# Mutating a nanobody against a DUF5655 protein

The target was a DUF5655 domain-containing protein from Spirochaetia.

Target sequence: MDIQTFFASFPESYKIYLVVNEVIDALGPSVVQITTSQIRYTASHHFAYLWIPGRYQKGRVAPLVLSIPLPYVDATVEWKEVVEVSPKVFMHHKELWTSSDLDHRLVHILRSSYAQ

Starting nanobody, numbered sequentially rather than by an antibody scheme: QVQLVESGGGLVQAGGSLRLSCTASGRTFSLYAMAWFRQAPGKERDRVSAISSDGGSTWYHDSVKGRFTISRDNAKNTVYLQMNSLKPEDTAVYYCAASLSFRYLLDDFVTYWGQGTQVTVSS

Predicted complex (target, then binder):
């Protein structure tokens, strides 16, 4: 699947994605995999996921979610939800209503995940 | 720590019905949101339906709304998928999945997967 197909019905999500993807590219080399459900970024491990909640949820939902796995629970960012998905892997979900929601604290956590 | 075992798959004529069951081992079933995923030949695995840990919230893919019903019985550690008005396009391996998050129950965020049960719908 390509990026155009992934965002075909979600133009607001695409606008935010462009900013987030640029920030992720700046972290360093990574491999991008695009599936029906998500965009997955991989370096030494899977360090970031982008996905469209409106594809799976009804009502007023954010255009895009950034999900970041960490070996600990972060308390510095206001996460929508933090879930242990396997032993010592905590998935941190941040709603992105606009690209400004990708602030310096969120970028710091994203860089921390990248460096893991 | 949790094993999921699906049953109830098989061969059925178009227009028919099947009921899938997924039984979990372990004492923590009631903590988990549950989902059914399916994978047709040559396709990605995709979420069909989901149900919250207490059964109070459900979600259905548009392709199955009105035909499929998800339910759970926490006393029996079992989640069900009642599939009515089956179509050849529903042919797939169906997988039971568990996660602590109903909101974000996507493939890579699933904690436990079942082995899958084949559903084949003939025309």
């Amino acid at each position: 699947m390509d990026i155009q197909t992934f965002f075909a019905s979600f133009p607001e999500s695409y606008k935010i994605y462009l900013v987030v993807n640029e920030v992720i590219d700046a972290l360093g080399p990574s491999v991008v995999q695009i599936t029906t459900s998500q965009i997955r970024y991989t370096a030494s491990h899977h360090f970031a996921y982008l996905w469209i909640p409106g594809r799976y949820q009804k009502g007023r939902v954010a255009p895009l979610v950034l999900s970041i796995p960490l070996p600990y629970v972060d308390a510095t960012v206001e996460w929508k939800e933090v879930v242990e998905v396997s032993p010592k892997v905590f998935m941190h979900h941040k709603e992105l209503w606009t690209s400004s929601d990708l602030d310096h604290r969120l970028v710091h956590i994203l860089r921390s995940s990248y460096a893991q | 720590q949790v094993q999921l075992v699906e049953s109830g798959g098989g061969l059925v004529q178009a227009g028919g019905s099947l009921r899938l069951s997924c039984t979990a081992s372990g004492r923590t079933f009631s903590l988990y949101a549950m989902a059914w995923f399916r994978q047709a030949p040559g396709k990605e695995r995709d979420r069909v339906s989901a149900i919250s840990s207490d059964g109070g919230s459900t979600w259905y893919h548009d392709s199955v709304k009105g035909r499929f019903t998800i339910s759970r019985d926490n006393a029996k550690n079992t989640v069900y998928l009642q599939m009515n008005s089956l179509k050849p396009e529903d042919t797939a391996v169906y997988y039971c999945a568990a996660s602590l998050s109903f909101r974000y129950l996507l493939d890579d965020f699933v904690t436990y997967w079942g082995q899958g049960t084949q559903v084949t719908v003939s025309s």

All structures and effects here were predicted by a model, not measured, and real binding may differ.

1. The starting nanobody served as the template for Asp108 to Asn, in its CDR3 loop. The aspartate hydrogen-bonded to target Gln38, lay against Tyr49 and formed a salt bridge with Arg40. The predicted result was a gain in binding. Asn108 gave up the salt bridge but kept the other contacts and added a backbone hydrogen bond to Gln38, suggesting that fit mattered more here than charge. This design became the template.

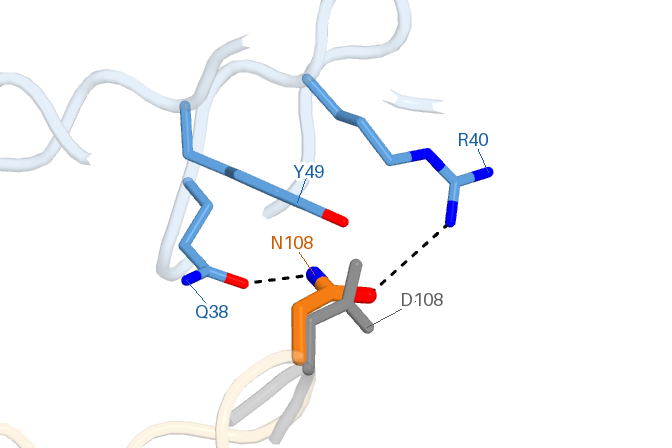
Asp108 to Asn, with the old side chain in gray, the new one in orange, and target Gln38, Arg40 and Tyr49 in blue. In every panel, a dashed line is a polar contact in that particular model; the description keeps to bonds found in a majority of the models.

2. Tyr104 to Leu, Leu106 to Val and Phe109 to Tyr came together in CDR3. All three original residues touched target Trp51, and both rings also met His93. The combination was predicted to be highly detrimental to binding. The model could not place the nanobody reliably, and this design alone could not show which mutation was responsible.

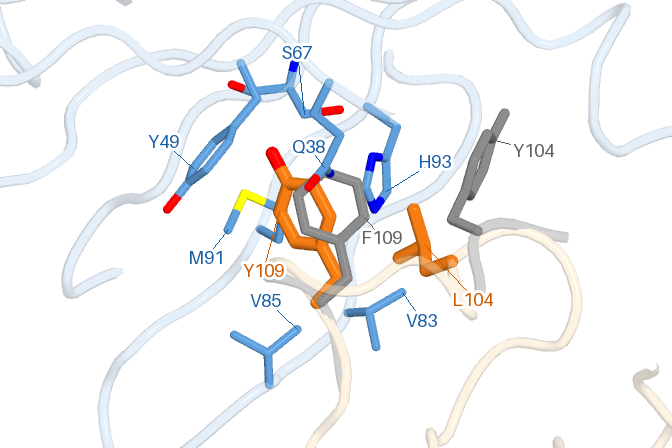
Phe109 to Tyr and Tyr104 to Leu, overlaid on the template's pose, with target Gln38, Tyr49, Met91 and His93.

3. Tyr104 to Gln replaced a ring that rested against target Trp51, Val65, Lys80, Glu81 and His93. Computed binding decreased sharply, and no dependable complex emerged. A flexible, polar amide may have fitted poorly into this partly aromatic site.

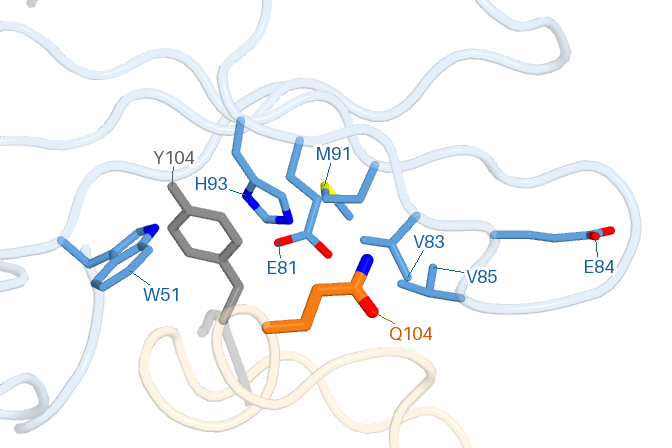
Tyr104 to Gln, overlaid on the template's pose, with target Trp51, Glu81 and His93.

4. Leu106 to Phe enlarged a side chain nestled among target Gln38, Trp51 and Tyr56. The model predicted a much looser partner for the target. Phe106 still reached Trp51 and Tyr56 but not Gln38, while nanobody Arg47 lost its hold on target Tyr56. The larger ring probably disturbed the surrounding fit.

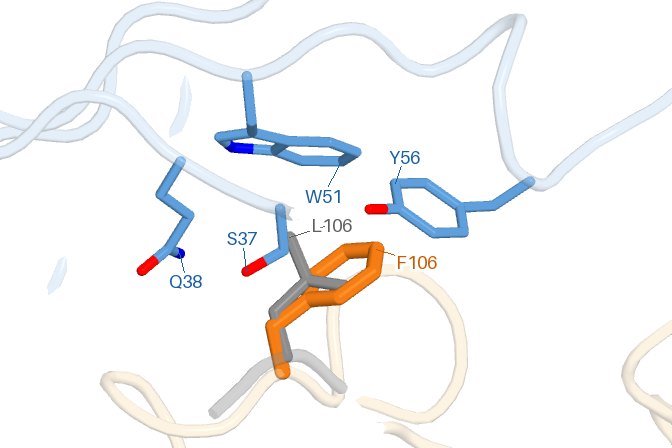
Leu106 to Phe, with target Ser37, Gln38, Trp51 and Tyr56.

5. Phe109 to Leu changed the residue seated against target Tyr49, Trp51, Ser67, Met91 and His93. In the prediction, it hurt binding badly and left the nanobody's placement uncertain. Leucine is also hydrophobic, but it likely could not cover this broad patch as a flat ring did.

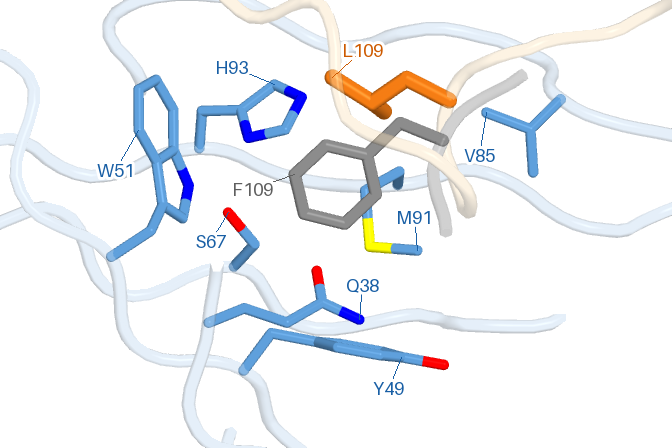
Phe109 to Leu, with target Tyr49, Trp51, Ser67, Met91 and His93.

6. Leu106 to Val, now on its own, shortened the side chain touching target Gln38, Trp51 and Tyr56. The prediction was essentially no change in binding, so the template stayed. Valine reached the same residues, suggesting that a smaller aliphatic group was enough. This also pointed to the mutations at 104 and 109 as the likelier trouble in design 2.

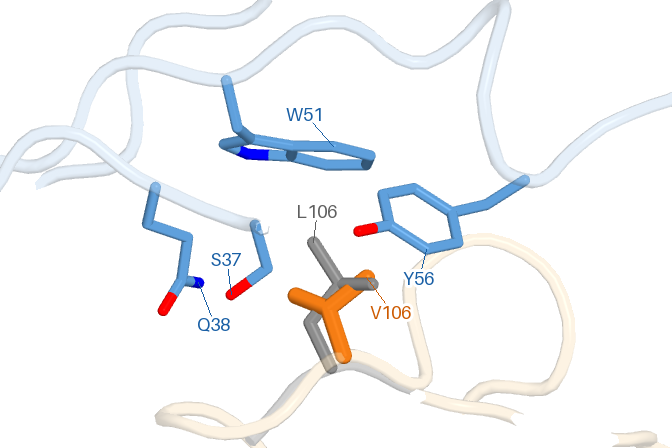
Leu106 to Val, with target Ser37, Gln38, Trp51 and Tyr56.

7. Thr111 to Ser removed a methyl group from a CDR3 residue that leaned on target Val85 and hydrogen-bonded to its backbone. The mutation was predicted to be about neutral for binding and was not kept. Serine preserved the hydrogen bond but lost the packing, so the methyl group seemed to contribute little.

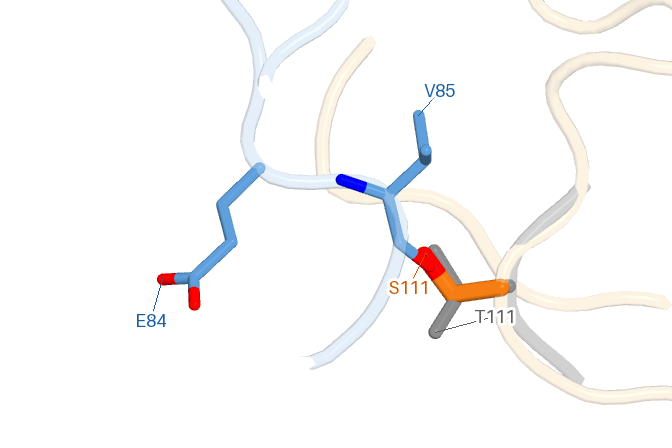
Thr111 to Ser, with target Glu84 and Val85.

8. This design combined Leu100 to Ile, Tyr104 to Glu and Phe109 to Leu. Leu100, also in CDR3, only grazed target Val83 and Glu84, while both rings met Trp51 and His93. Predicted binding fell steeply, with no trustworthy arrangement to inspect. Phe109 to Leu had been damaging alone and may have been enough, though a glutamate near target Glu81 could have added repulsion.

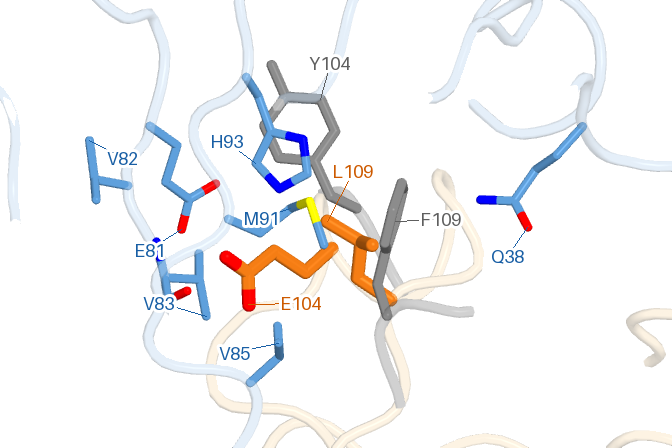
Phe109 to Leu and Tyr104 to Glu, overlaid on the template's pose, with target Gln38, Glu81, Met91 and His93.

9. Arg103 to Thr removed a positive charge in CDR3 that sat close to the target's similarly charged Lys80. The arginine's backbone also hydrogen-bonded to target Gln57. The resulting nanobody was expected to be a far looser partner. Thr103 lost that bond and merely brushed Trp51 and Gln57, and nanobody Arg47, Ser101 and Tyr104 lost contacts too. Arginine may have supported the loop's position, outweighing any repulsion.

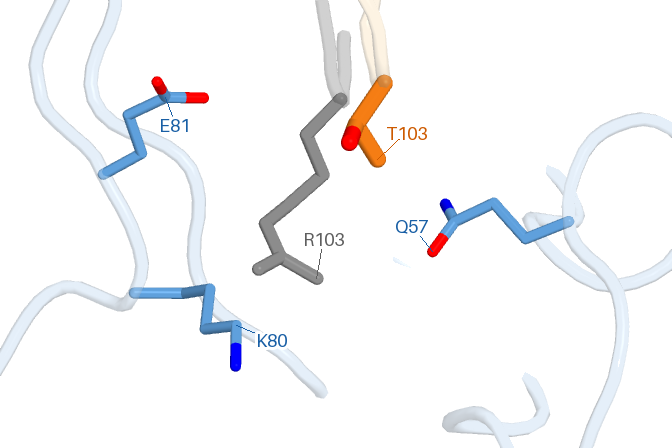
Arg103 to Thr, with target Gln57, Lys80 and Glu81.

10. Ser101 to Asp altered a CDR3 residue that hydrogen-bonded to target Glu81 and touched Val83. It greatly hurt modelled binding, and the complex could not be predicted with confidence. The likely cause was a negative charge placed beside the negative Glu81.

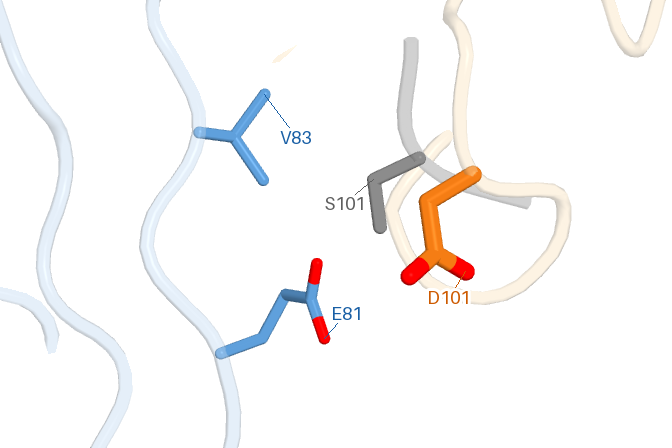
Ser101 to Asp, with target Glu81 and Val83.

11. Thr58 to Asp changed a CDR2 residue whose backbone hydrogen-bonded to target Lys58. The model called this a gain in binding. Asp58 kept the backbone bond and added a salt bridge to the same lysine, which plausibly explained the improvement. This design, carrying Asp58 and Asn108, became the template.

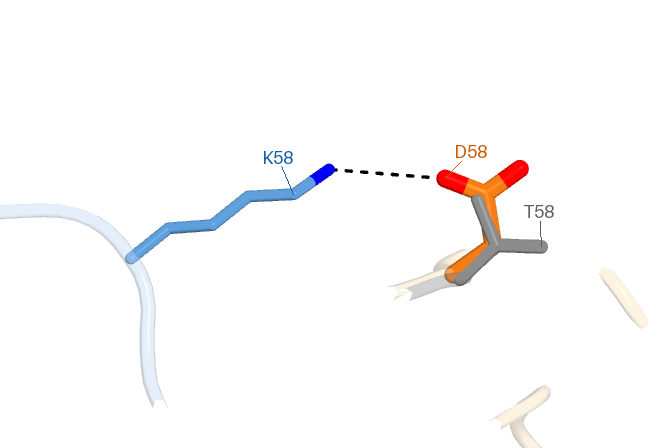
Nanobody Thr58 to Asp, with target Lys58.

12. Leu106 to Trp put the largest side chain where leucine met target Gln38, Trp51 and Tyr56. It was predicted to be strongly detrimental to binding, and no reliable placement was found. Together with the phenylalanine result, this suggested too little room for an aromatic ring.

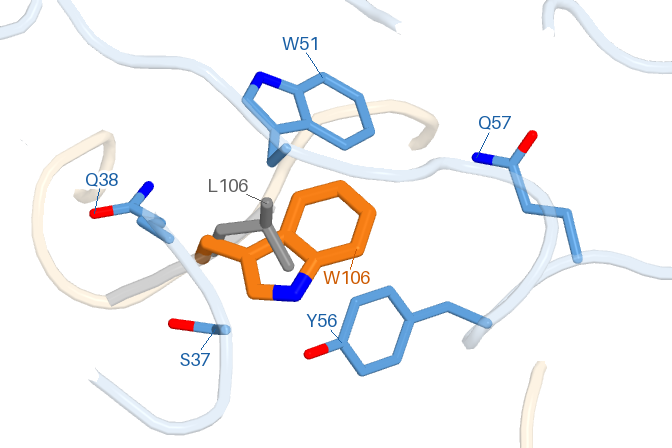
Leu106 to Trp, with target Gln38, Trp51, Tyr56 and Gln57.

13. Tyr104 to Ser removed the ring lying against target Trp51, Val65, Lys80, Glu81 and His93. Computed binding showed little change, and the template stayed. Serine still touched Trp51 and His93, and it formed hydrogen bonds to Glu81 and His93. These may have offset the lost packing, using a geometry that the longer glutamine could not match.

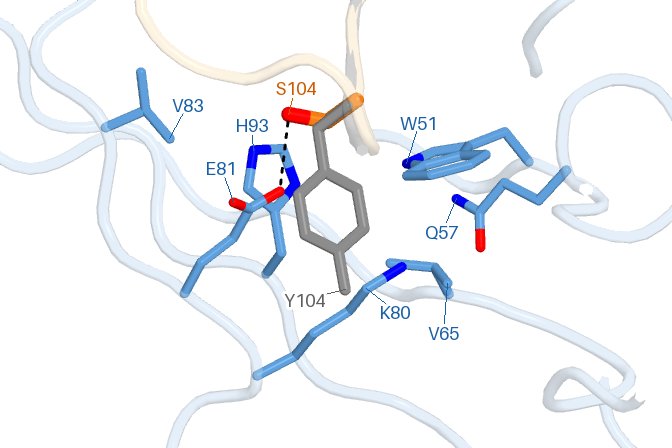
Tyr104 to Ser, with target Trp51, Val65, Lys80, Glu81 and His93.

14. Leu100 to Lys, Tyr104 to Ser and Leu106 to Ile were made together. Leu100 skimmed target Val83 and Glu84, Tyr104 occupied the site around Trp51 and His93, and Leu106 touched Gln38, Trp51 and Tyr56. The design was predicted to be a tighter partner and became the template. Ser104 again bonded to Glu81 and His93, Ile106 kept leucine's contacts, and nanobody Asp107 gained a hydrogen bond to target Ser37. Lys100 made only glancing contact with Val83, though its charge might have suited the nearby Glu84. No single mutation could be credited.

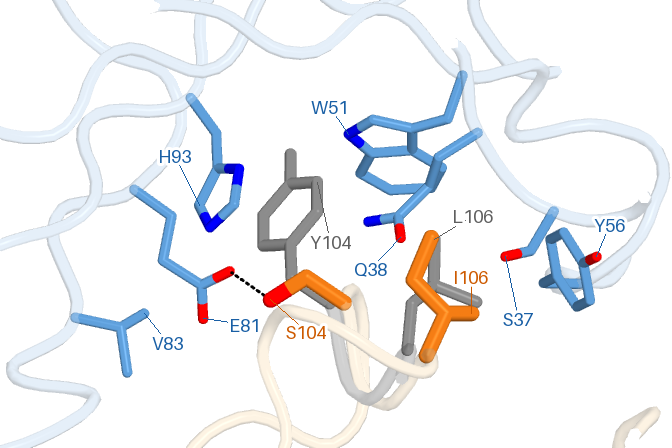
Tyr104 to Ser and Leu106 to Ile, with target Gln38, Trp51, Tyr56, Glu81 and His93.

15. Asp107 to Ile, Asn108 to Ser and Phe109 to Ser changed a continuous stretch of CDR3. The first two residues hydrogen-bonded to target Ser37 and Gln38 respectively, and the ring covered the patch around Tyr49 and Trp51. The mutations severely hurt predicted binding, leaving no dependable view of the interface. Losing the ring was a plausible cause, given design 5, but the effects could not be separated.

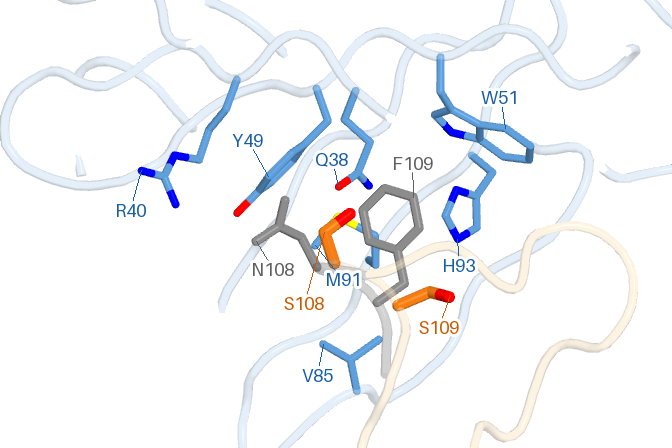
Phe109 to Ser and Asn108 to Ser, overlaid on the template's pose, with target Gln38, Tyr49, Trp51 and His93.

16. Asn108 to His replaced the amide that hydrogen-bonded to target Gln38 and lay against Tyr49. The prediction was roughly no change in binding, and the mutation was not kept. Histidine lost the side-chain hydrogen bond, and nanobody Ser104 and Asp107 lost their bonds to target Glu81 and Ser37. It retained the packing and the backbone bond to Gln38, which may have mattered more.

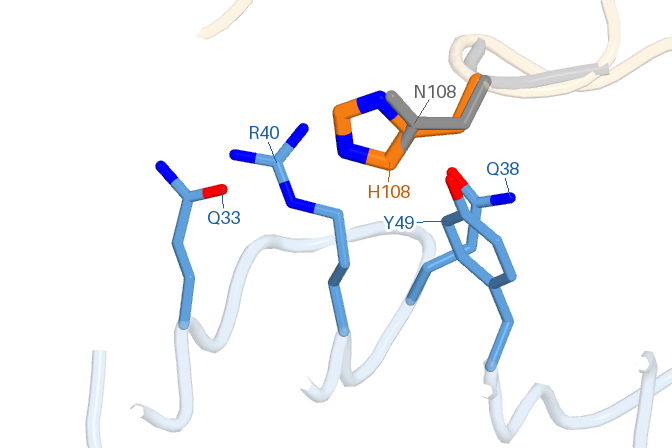
Asn108 to His, with target Gln33, Gln38, Arg40 and Tyr49.

Design 14 was the best overall, carrying Thr58 to Asp, Leu100 to Lys, Tyr104 to Ser, Leu106 to Ile and Asp108 to Asn. It was predicted to bind far better than the starting nanobody, with a confidently modelled interface.

Final sequence: QVQLVESGGGLVQAGGSLRLSCTASGRTFSLYAMAWFRQAPGKERDRVSAISSDGGSDWYHDSVKGRFTISRDNAKNTVYLQMNSLKPEDTAVYYCAASKSFRSLIDNFVTYWGQGTQVTVSS

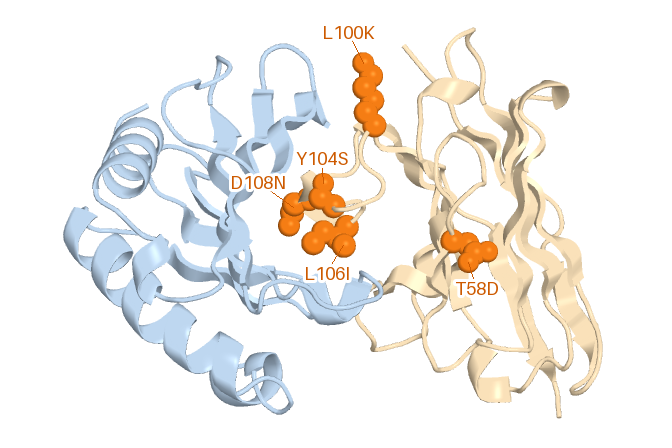
The final complex, with the target in pale blue, the nanobody in pale orange and the side chains that differ from the start as orange spheres.

The predictions favored a binder whose CDR3 fitted closely over the target surface around Trp51. On the nanobody, that meant phenylalanine at 109, a modest aliphatic side chain at 106 (leucine, valine or isoleucine), and either tyrosine for packing or serine for hydrogen bonding at 104. At 108, asparagine or histidine, each with a backbone bond to target Gln38, was preferred to aspartate.

Around that core, the predictions favored an aspartate at binder position 58 to pair with target Lys58, retention of Ser101 and Arg103, and threonine or serine at 111 to bond with the backbone of target Val85. Nanobody Glu44, Arg47 and Trp59 also contacted the target but were never varied. The changes to avoid were aromatic bulk at 106, loss of the ring at 109, glutamine at 104, threonine at 103 and a negative charge at 101 beside target Glu81.